# Side-chain requirements of a minibinder against a PABC domain-containing protein

The target, a PABC domain-containing protein from *Glomus cerebriforme*, is represented by this sequence: MTLSPKERSLCLFNEQYLNKKIIEADAALKFANTEQYKEIEKFMETLKNKPLNEQKQKLGDRLFPKIKNLGLKSATASKVTIKLLDTDDLYELAYSMDDKEKLQQMVIAATKVIQSKLKV

The starting design is a 70-residue minibinder: MSIHYRKFLIKNILEAGVEYAREIEKQMIEDLKEDGIENPEKAKEIYENYKNQMAELRKVVEKLIKRILQ

Predicted complex (target, then binder):
């Protein structure tokens, strides 16, 4: 192997990145065996044949308390909840809302969009 | 595991795979610029390392997708 110290460091980083992704995927597969996952599936099944606006309302009722528990005031949490529900993939939102880190990222992004519309 | 969750996991894996593939390519280009100019043996080693990293990525992504579809 004729790699420089810099090249060897980058190769080690790439191996660590791949291993991290494998571990994350394994954890995501194991999540499918949890009661938390099963409850999400049961809930989404109750929405399956309802009009889209009713599906969003029901999902929003679950999402709002979780967003507020991140420390947002009620008015801001309501605006963020409405923004997140503006999506074509409610299942993705349902799987993401119980992942605290993922939810925080989504809330930060939505808050930035909402604030970009405000003057002062 | 529902079809909706399988699709969610596959989407996440494919997006991560594309992002990592871009980083591998960027790494190769930077290495060629730094060490590969007027050094054909080093340039060949850098390109072969890139090819090996891409092959490993493809194997990992394929394995994970197969597990999800199982």
């Amino acid at each position: 192997m004729t790699l420089s110290p810099k090249e060897r460091s980058l190769c080690l980083f790439n191996e660590q990145y791949l291993n991290k992704k494998i571990i994350e995927a394994d954890a995501a597969l194991k999540f499918a065996n949890t009661e938390q996952y099963k409850e999400i599936e049961k809930f989404m099944e109750t929405l399956k044949n309802k009009p889209l606006n009713e599906q969003k309302q029901k999902l929003g009722d679950r999402l709002f308390p979780k967003i507020k528990n991140l420390g947002l005031k009620s008015a801001t949490a309501s605006k963020v909840t409405i923004k997140l529900l503006d999506t074509d993939d409610l299942y993705e939102l349902a799987y993401s809302m119980d992942d605290k880190e993922k939810l925080q990222q989504m809330v930060i992004a939505a808050t930035k969009v909402i604030q970009s519309k405000l003057k002062v | 595991m529902s079809i909706h969750y399988r699709k969610f996991l596959i989407k996440n894996i494919l997006e991560a795979g594309v992002e990592y593939a871009r980083e591998i390519e960027k790494q190769m280009i930077e290495d060629l610029k730094e060490d590969g100019i007027e050094n054909p043996e080093k340039a060949k080693e850098i390109y072969e390392n890139y090819k090996n990293q891409m092959a490993e990525l493809r194997k990992v992504v394929e394995k994970l997708i197969k597990r999800i579809l199982q």

The binder lays two helices across a largely helical site. Its N-terminal residues meet a patch formed by target Ala28, Leu29, Phe31, Ala32, Tyr37, Tyr91 and Tyr95. Helix 1 continues past target Tyr17, Asn14 and Leu10 towards the charged target residues Lys6 and Glu7, while helix 2 returns along target Leu18, Ile22 and Ala25.

All structures and effects described here come from structure prediction, and no binding was measured. Each mutant is compared with the baseline, the best design up to that point. Residues belong to the binder unless assigned to the target.

## The two termini

For the Leu64→Asp mutant, predicted binding deteriorates sharply. Leu64, near the end of helix 2, rests against target Ala25, whereas aspartate only grazes target Lys21 and Ala25, and Val60 loses its contact with target Ile22. A short, charged side chain probably suits this nonpolar surface poorly.

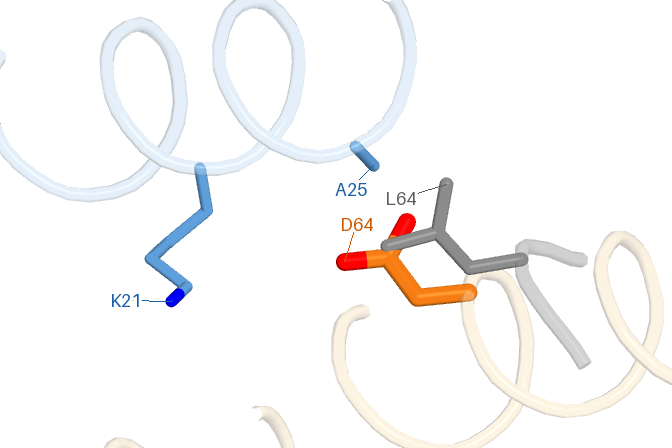
Leu64→Asp, with the old side chain in gray, the new one in orange, and target Lys21 and Ala25 in blue. The close-ups each come from a single predicted structure, whose polar contacts are dashed; a bond that most other predictions lack is treated as absent in the text.

In this binder, Ser2→Gln greatly reduces predicted binding. From the N-terminal loop, Ser2 hydrogen-bonds to target Glu41 and Tyr95 and, through its backbone, to target Tyr37. The mutant cannot be placed with confidence, suggesting that glutamine, although polar, is too long for this network.

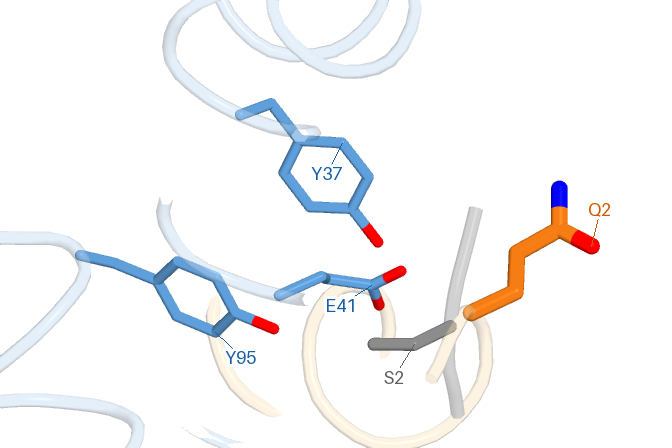
Ser2→Gln beside target Tyr37, Glu41 and Tyr95.

## Along the target's N-terminal region

With Asp31→Met, the binder is predicted to hold the target more tightly. Asp31, on helix 1, scarcely reaches target Leu10, while methionine lies against both target Leu10 and Glu7. Gln53 also gains a hydrogen bond to target Asn14. The benefit plausibly comes from added packing and the removal of a negative charge near a glutamate. This mutant becomes the baseline.

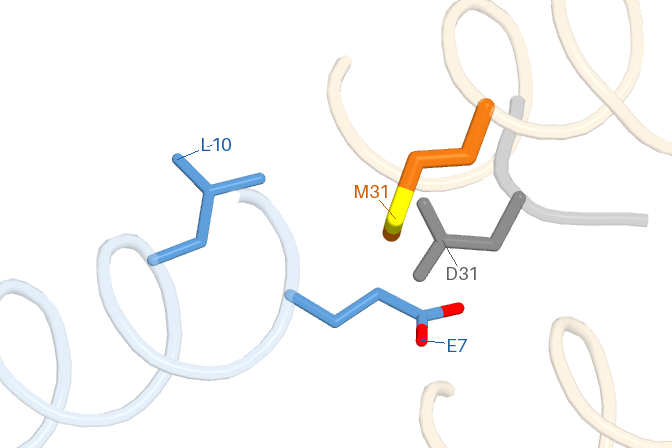
Asp31→Met with target Glu7 and Leu10.

For Ile24→Leu/Glu56→Leu, computed binding persists about unchanged. Position 24 on helix 1 goes from no stable contact to brushing target Asn14, and position 56 on helix 2 meets target Leu18 with either side chain. Although Tyr20 gains a hydrogen bond to target Asn14, the leucines seem to add little packing, and neither is kept.

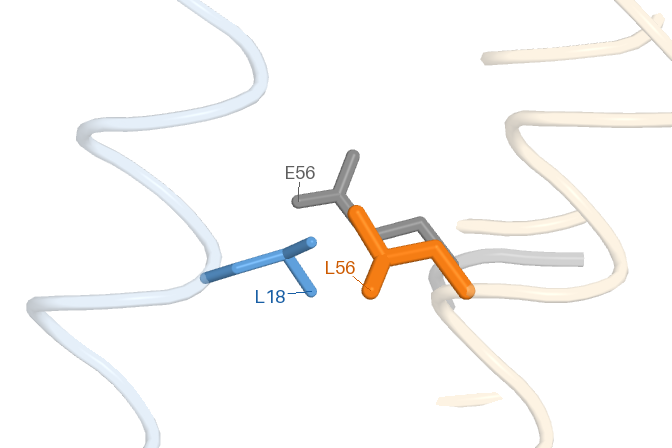
Glu56→Leu next to target Leu18.

Gly17→Ala does not appreciably alter predicted binding. Alanine generally favors a helix more than glycine does, but neither residue makes a lasting contact with the target from this helix 1 position. The baseline stands.

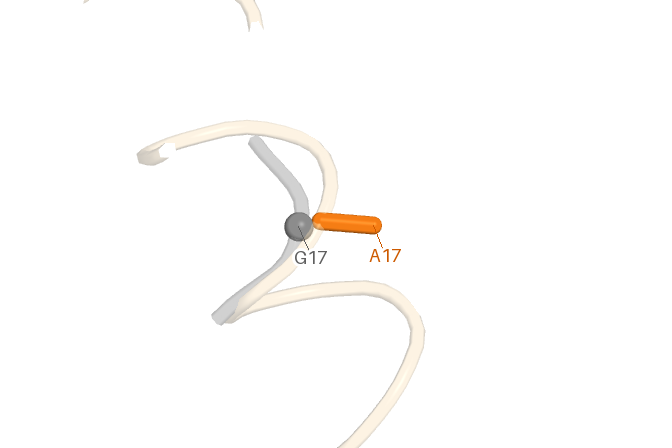
Gly17→Ala, with no target residue near enough to be drawn.

The Tyr20→Ile/Lys42→Glu mutant is expected to bind much like the baseline. On helix 1, isoleucine keeps tyrosine's contacts with target Tyr17 and Leu18 but neither packs against target Asn14 nor bonds to its backbone. On helix 2, position 42 loses its salt bridge to target Glu7. New contacts may compensate: Ala16 meets target Lys21, Asn49 meets target Leu3, and Glu19 hydrogen-bonds to target Tyr17. The pair is not carried forward.

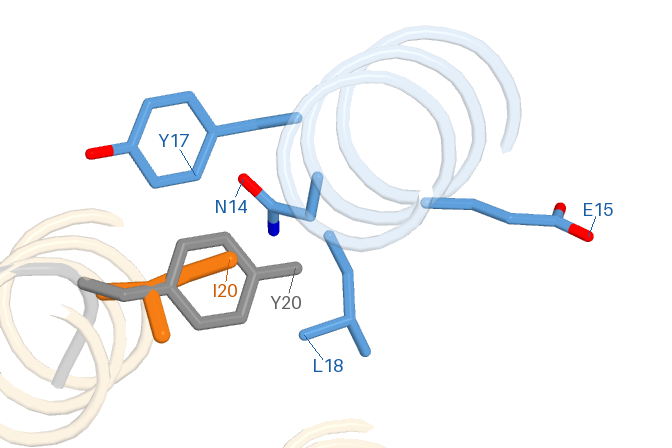
Tyr20→Ile among target Asn14, Glu15, Tyr17 and Leu18.

## The patch around target Ala32 and Tyr37

For Tyr5→Phe, modelled binding deteriorates. Early in helix 1, Tyr5 nestles among target Ala28, Phe31, Ala32, Tyr37 and Tyr95 and hydrogen-bonds to the backbone of target Ala28. Phenylalanine loses both interactions with that alanine while retaining the rest, including a backbone hydrogen bond to target Tyr95. Since the two residues differ only by a hydroxyl, that group appears to help secure the ring.

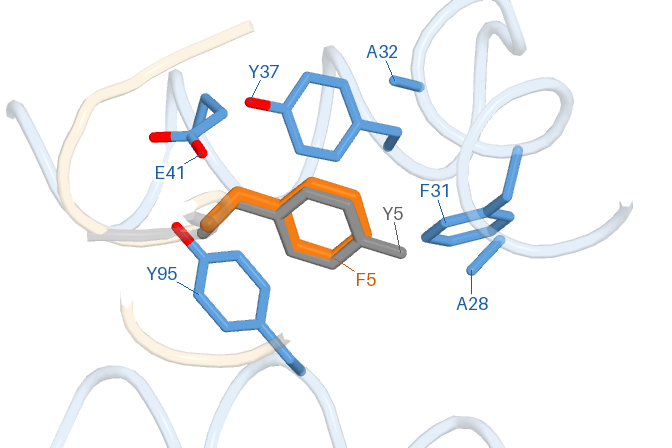
Tyr5→Phe amid target Ala28, Phe31, Ala32, Tyr37 and Tyr95.

Tyr5→Val reduces predicted binding severely. No reliable arrangement of the complex emerges. Small and branched, valine lacks both the hydroxyl and the ring, and presumably cannot span the space between the target's aromatic residues.

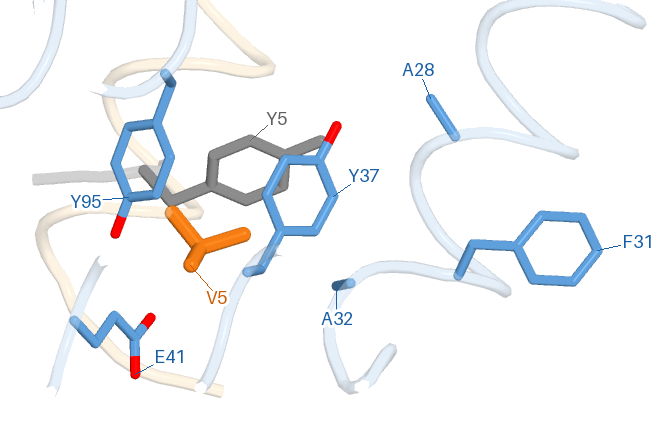
Tyr5→Val with target Ala28, Phe31, Tyr37 and Tyr95.

With Met1→Arg, the binder is expected to hold the target far more loosely. Met1 begins the N-terminal loop and covers target Leu29 and Ala32, whereas the mutant's placement is uncertain. Arginine has ample length, but its charged tip is probably a poor match for these nonpolar partners.

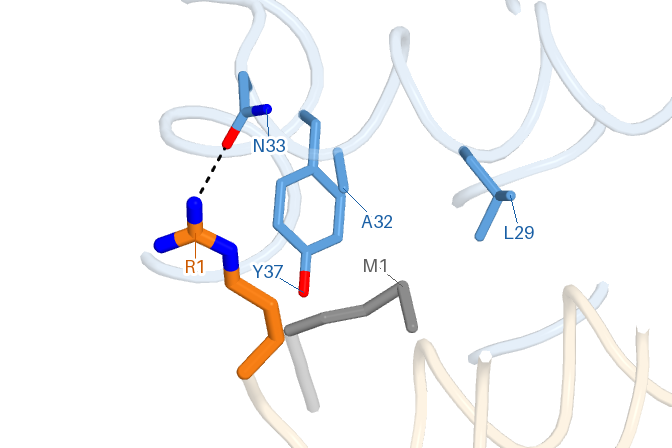
Met1→Arg near target Leu29, Ala32, Asn33 and Tyr37.

For Tyr5→Gln/Met31→Phe, predicted binding falls steeply. With no dependable model of the complex, the fate of Tyr5's aromatic contacts and of Met31's packing against target Glu7 and Leu10 cannot be followed. The other position 5 mutants make loss of tyrosine a likely cause, but Phe31 may contribute. The baseline still carries only Asp31→Met.

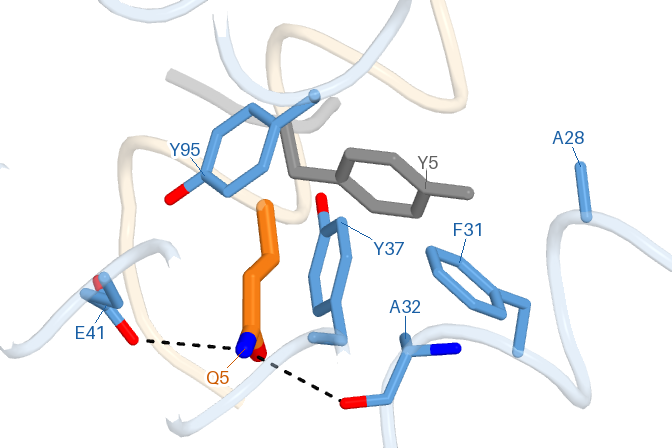
Tyr5→Gln facing target Ala28, Phe31, Tyr37 and Tyr95.

## The binding face of helix 1

In this binder, Gly17→Ala/Glu23→Leu boosts predicted binding. Ala17 stays clear of the target, but Leu23 settles against target Phe13, where glutamate had no consistent partner. The gain comes despite lost packing of Lys11 on target Glu92 and of Met31 on target Glu7, and the loss of Tyr20's bond to the target Asn14 backbone. Because Gly17→Ala alone is neutral, leucine covering an aromatic ring is the likelier explanation. Both mutations enter the baseline.

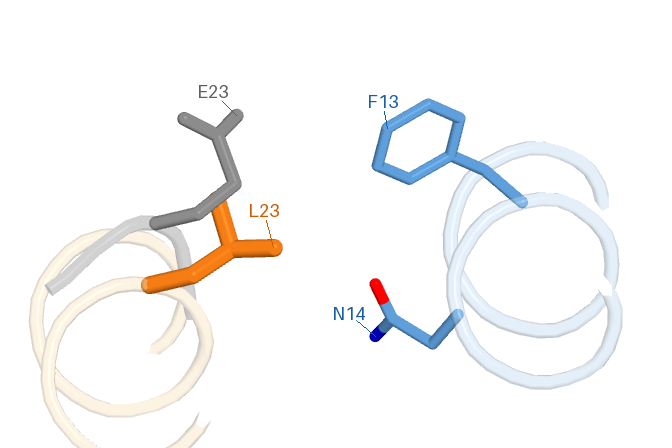
Glu23→Leu alongside target Phe13 and Asn14.

The Tyr5→Leu mutant is predicted to bind much more weakly. It finds no well-defined position on the target. Hydrophobicity alone thus seems unable to replace a flat ring that lies among target Phe31, Tyr37 and Tyr95 and delivers a hydroxyl to target Ala28.

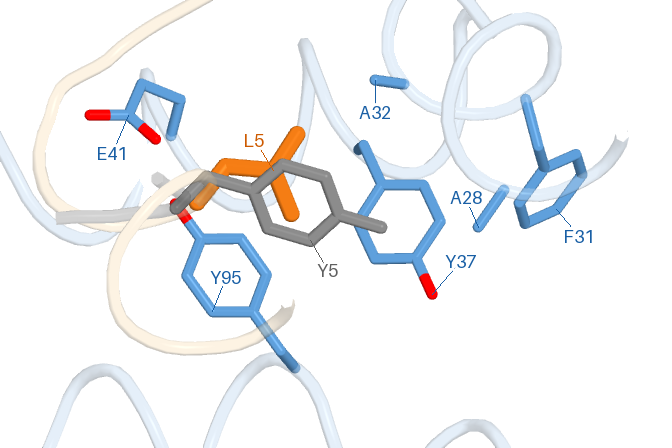
Tyr5→Leu among target Ala28, Phe31, Tyr37 and Tyr95.

For Tyr20→His, computed binding improves. In the baseline, tyrosine lies against target Asn14, Tyr17 and Leu18 without a hydrogen bond. Histidine contacts target Phe13 and Tyr17 and hydrogen-bonds to target Asn14, so its smaller, polar ring may fit this mixed surface better.

Other contacts shift as well. Ala16 gains a backbone hydrogen bond to target Tyr17, Ile24 reaches target Leu10, and Leu9 moves from target Leu29 to Ala28. Meanwhile, Gln27 loses its bond to target Asn14 and Lys42 its salt bridge to target Glu7. His20 joins the baseline.

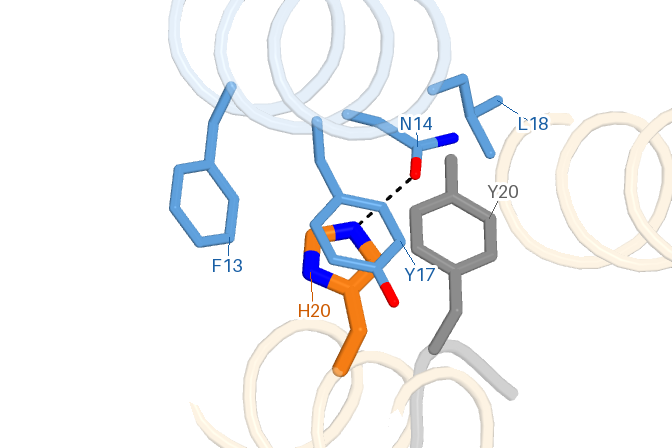
Tyr20→His with target Phe13, Asn14, Tyr17 and Leu18.

Tyr5→Arg strongly reduces predicted binding. The mutant's orientation on the target is unresolved. Arginine can donate hydrogen bonds, but it would probably bring a flexible, charged group into the largely nonpolar space that tyrosine fills beside target Phe31 and Ala32.

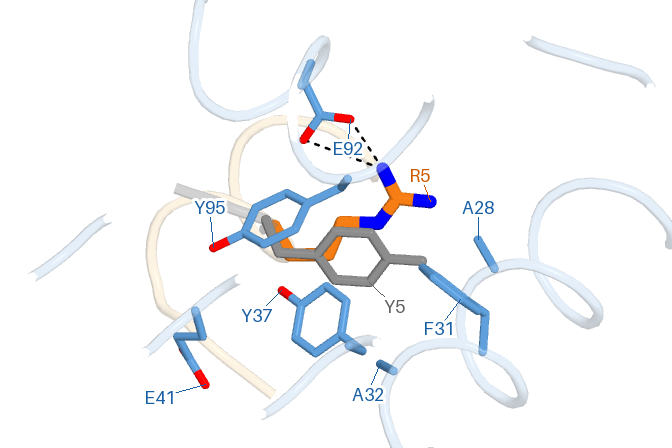
Tyr5→Arg with target Phe31, Tyr37, Glu41, Glu92 and Tyr95.

## Both helices and the N-terminal loop

With Glu45→Tyr/Asn49→Met, the binder is expected to bind about as well as the baseline. On helix 2, Glu45 lies against the like-charged target Glu7, while Asn49 bonds to that residue's backbone and touches target Leu3. Tyr45 instead contacts target Met1, Leu3 and Glu7 and bonds to the target Met1 backbone, and Met49 meets target Glu7, Leu10 and Cys11. Lys42 regains its salt bridge, and Leu57 reaches target Tyr17. These seemingly favorable contacts do not explain the neutral result, and the pair is not kept.

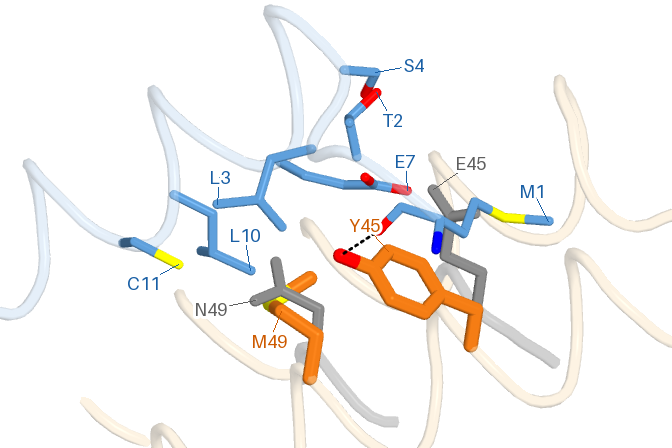
Glu45→Tyr/Asn49→Met beside target Met1, Leu3, Glu7, Leu10 and Cys11.

For His20→Ile, modelled binding deteriorates greatly. Isoleucine touches target Tyr17 and Leu18 but gives up target Phe13 and the hydrogen bond to target Asn14. The contacts that Leu9, Ala16 and Ile24 gained with histidine also disappear. Instead, Leu9 returns to target Leu29, Ala16 meets target Lys21, and Glu19 bonds to target Tyr17. Isoleucine is tolerated in Tyr20→Ile/Lys42→Glu, but there it replaces tyrosine in a design lacking Leu23. Here it probably dismantles a better arrangement organized around histidine.

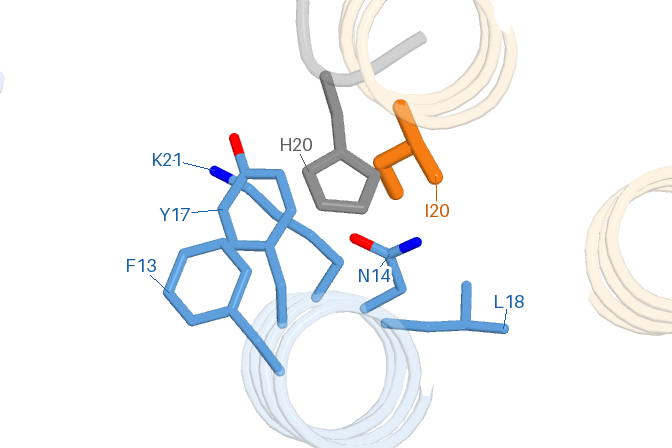
His20→Ile near target Phe13, Asn14, Tyr17, Leu18 and Lys21.

In this binder, Leu9→Arg/Leu64→Phe sharply reduces predicted binding. In the baseline, Leu9 on helix 1 rests on target Ala28, and Leu64 on target Lys21, Ile22 and Ala25. The mutant yields no trustworthy complex. Added charge at position 9, added bulk at position 64, or both could be responsible.

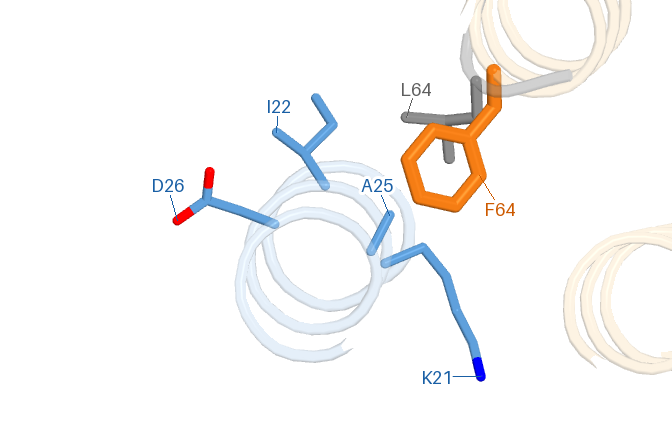
Leu64→Phe, overlaid on the earlier design's pose, with target Lys21, Ile22, Ala25 and Asp26.

The Val60→Ile mutant is predicted to bind much as the baseline does. Both side chains reach from helix 2 to target Leu18 and Ile22, while elsewhere Ile24 loses contact with target Phe13. The extra carbon finds no new partner, and valine is retained.

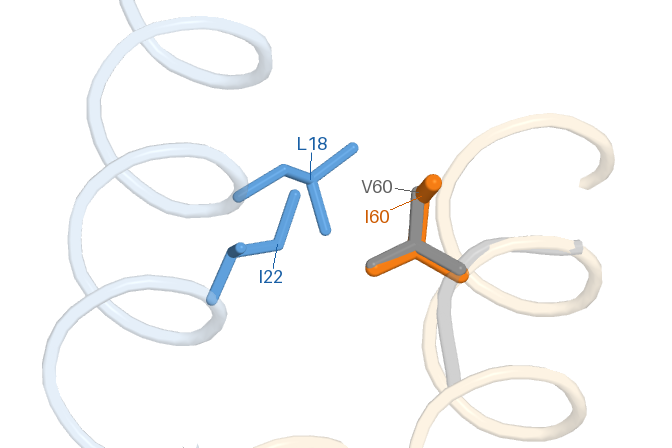
Val60→Ile next to target Leu18 and Ile22.

For Ser2→Met, predicted binding drops far below the baseline. Serine hydrogen-bonds to target Tyr37, Glu41 and Tyr95, whereas the mutant cannot be positioned reliably. Methionine, like glutamine, is longer and lacks a hydroxyl, which suggests that this site needs a compact polar residue.

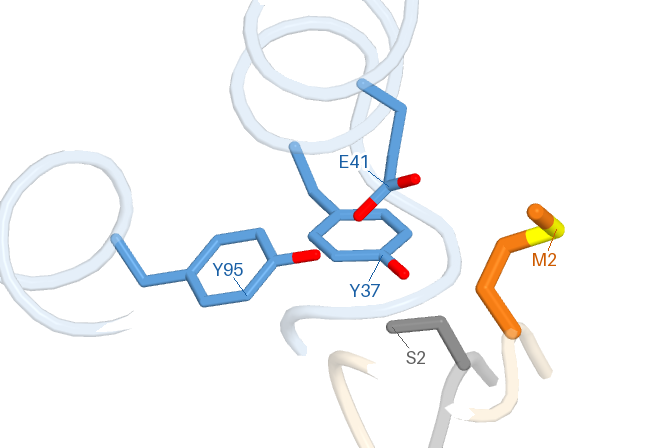
Ser2→Met with target Tyr37, Glu41 and Tyr95.

## The interface as a whole

The best design carries Gly17→Ala/Tyr20→His/Glu23→Leu/Asp31→Met, has a confidently modelled interface, and is predicted to bind far better than the start: MSIHYRKFLIKNILEAAVEHARLIEKQMIEMLKEDGIENPEKAKEIYENYKNQMAELRKVVEKLIKRILQ

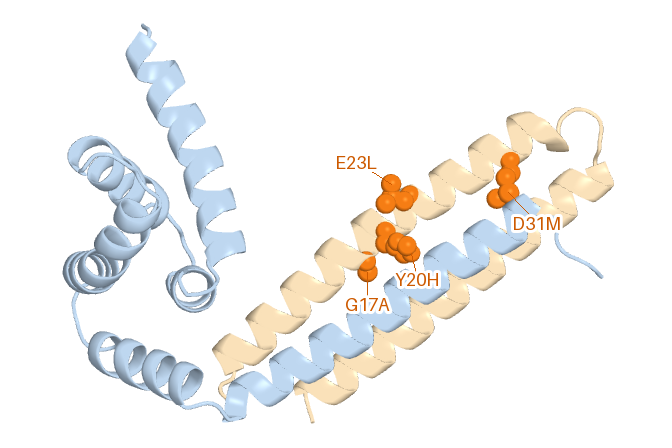
The whole final complex, with the target in pale blue, the binder in pale orange, and side chains that differ from the start as orange spheres.

The predictions favor preserving the binder's N-terminal anchor: nonpolar methionine at position 1, small, hydrogen-bonding serine at position 2, and tyrosine at position 5, where both ring and hydroxyl appear to count. Further along helix 1, they favor histidine at position 20 against target Phe13, Asn14 and Tyr17, and hydrophobic side chains in place of acids at positions 23 and 31, over target Phe13 and Leu10 respectively. On helix 2, leucine suits position 64, and either valine or isoleucine serves at position 60.

They disfavor long side chains at position 2, every tested replacement of Tyr5, isoleucine in place of His20, and charge at the nonpolar contacts of Met1 and Leu64. Additional contacts, as at positions 45 and 49, do not by themselves ensure tighter predicted binding.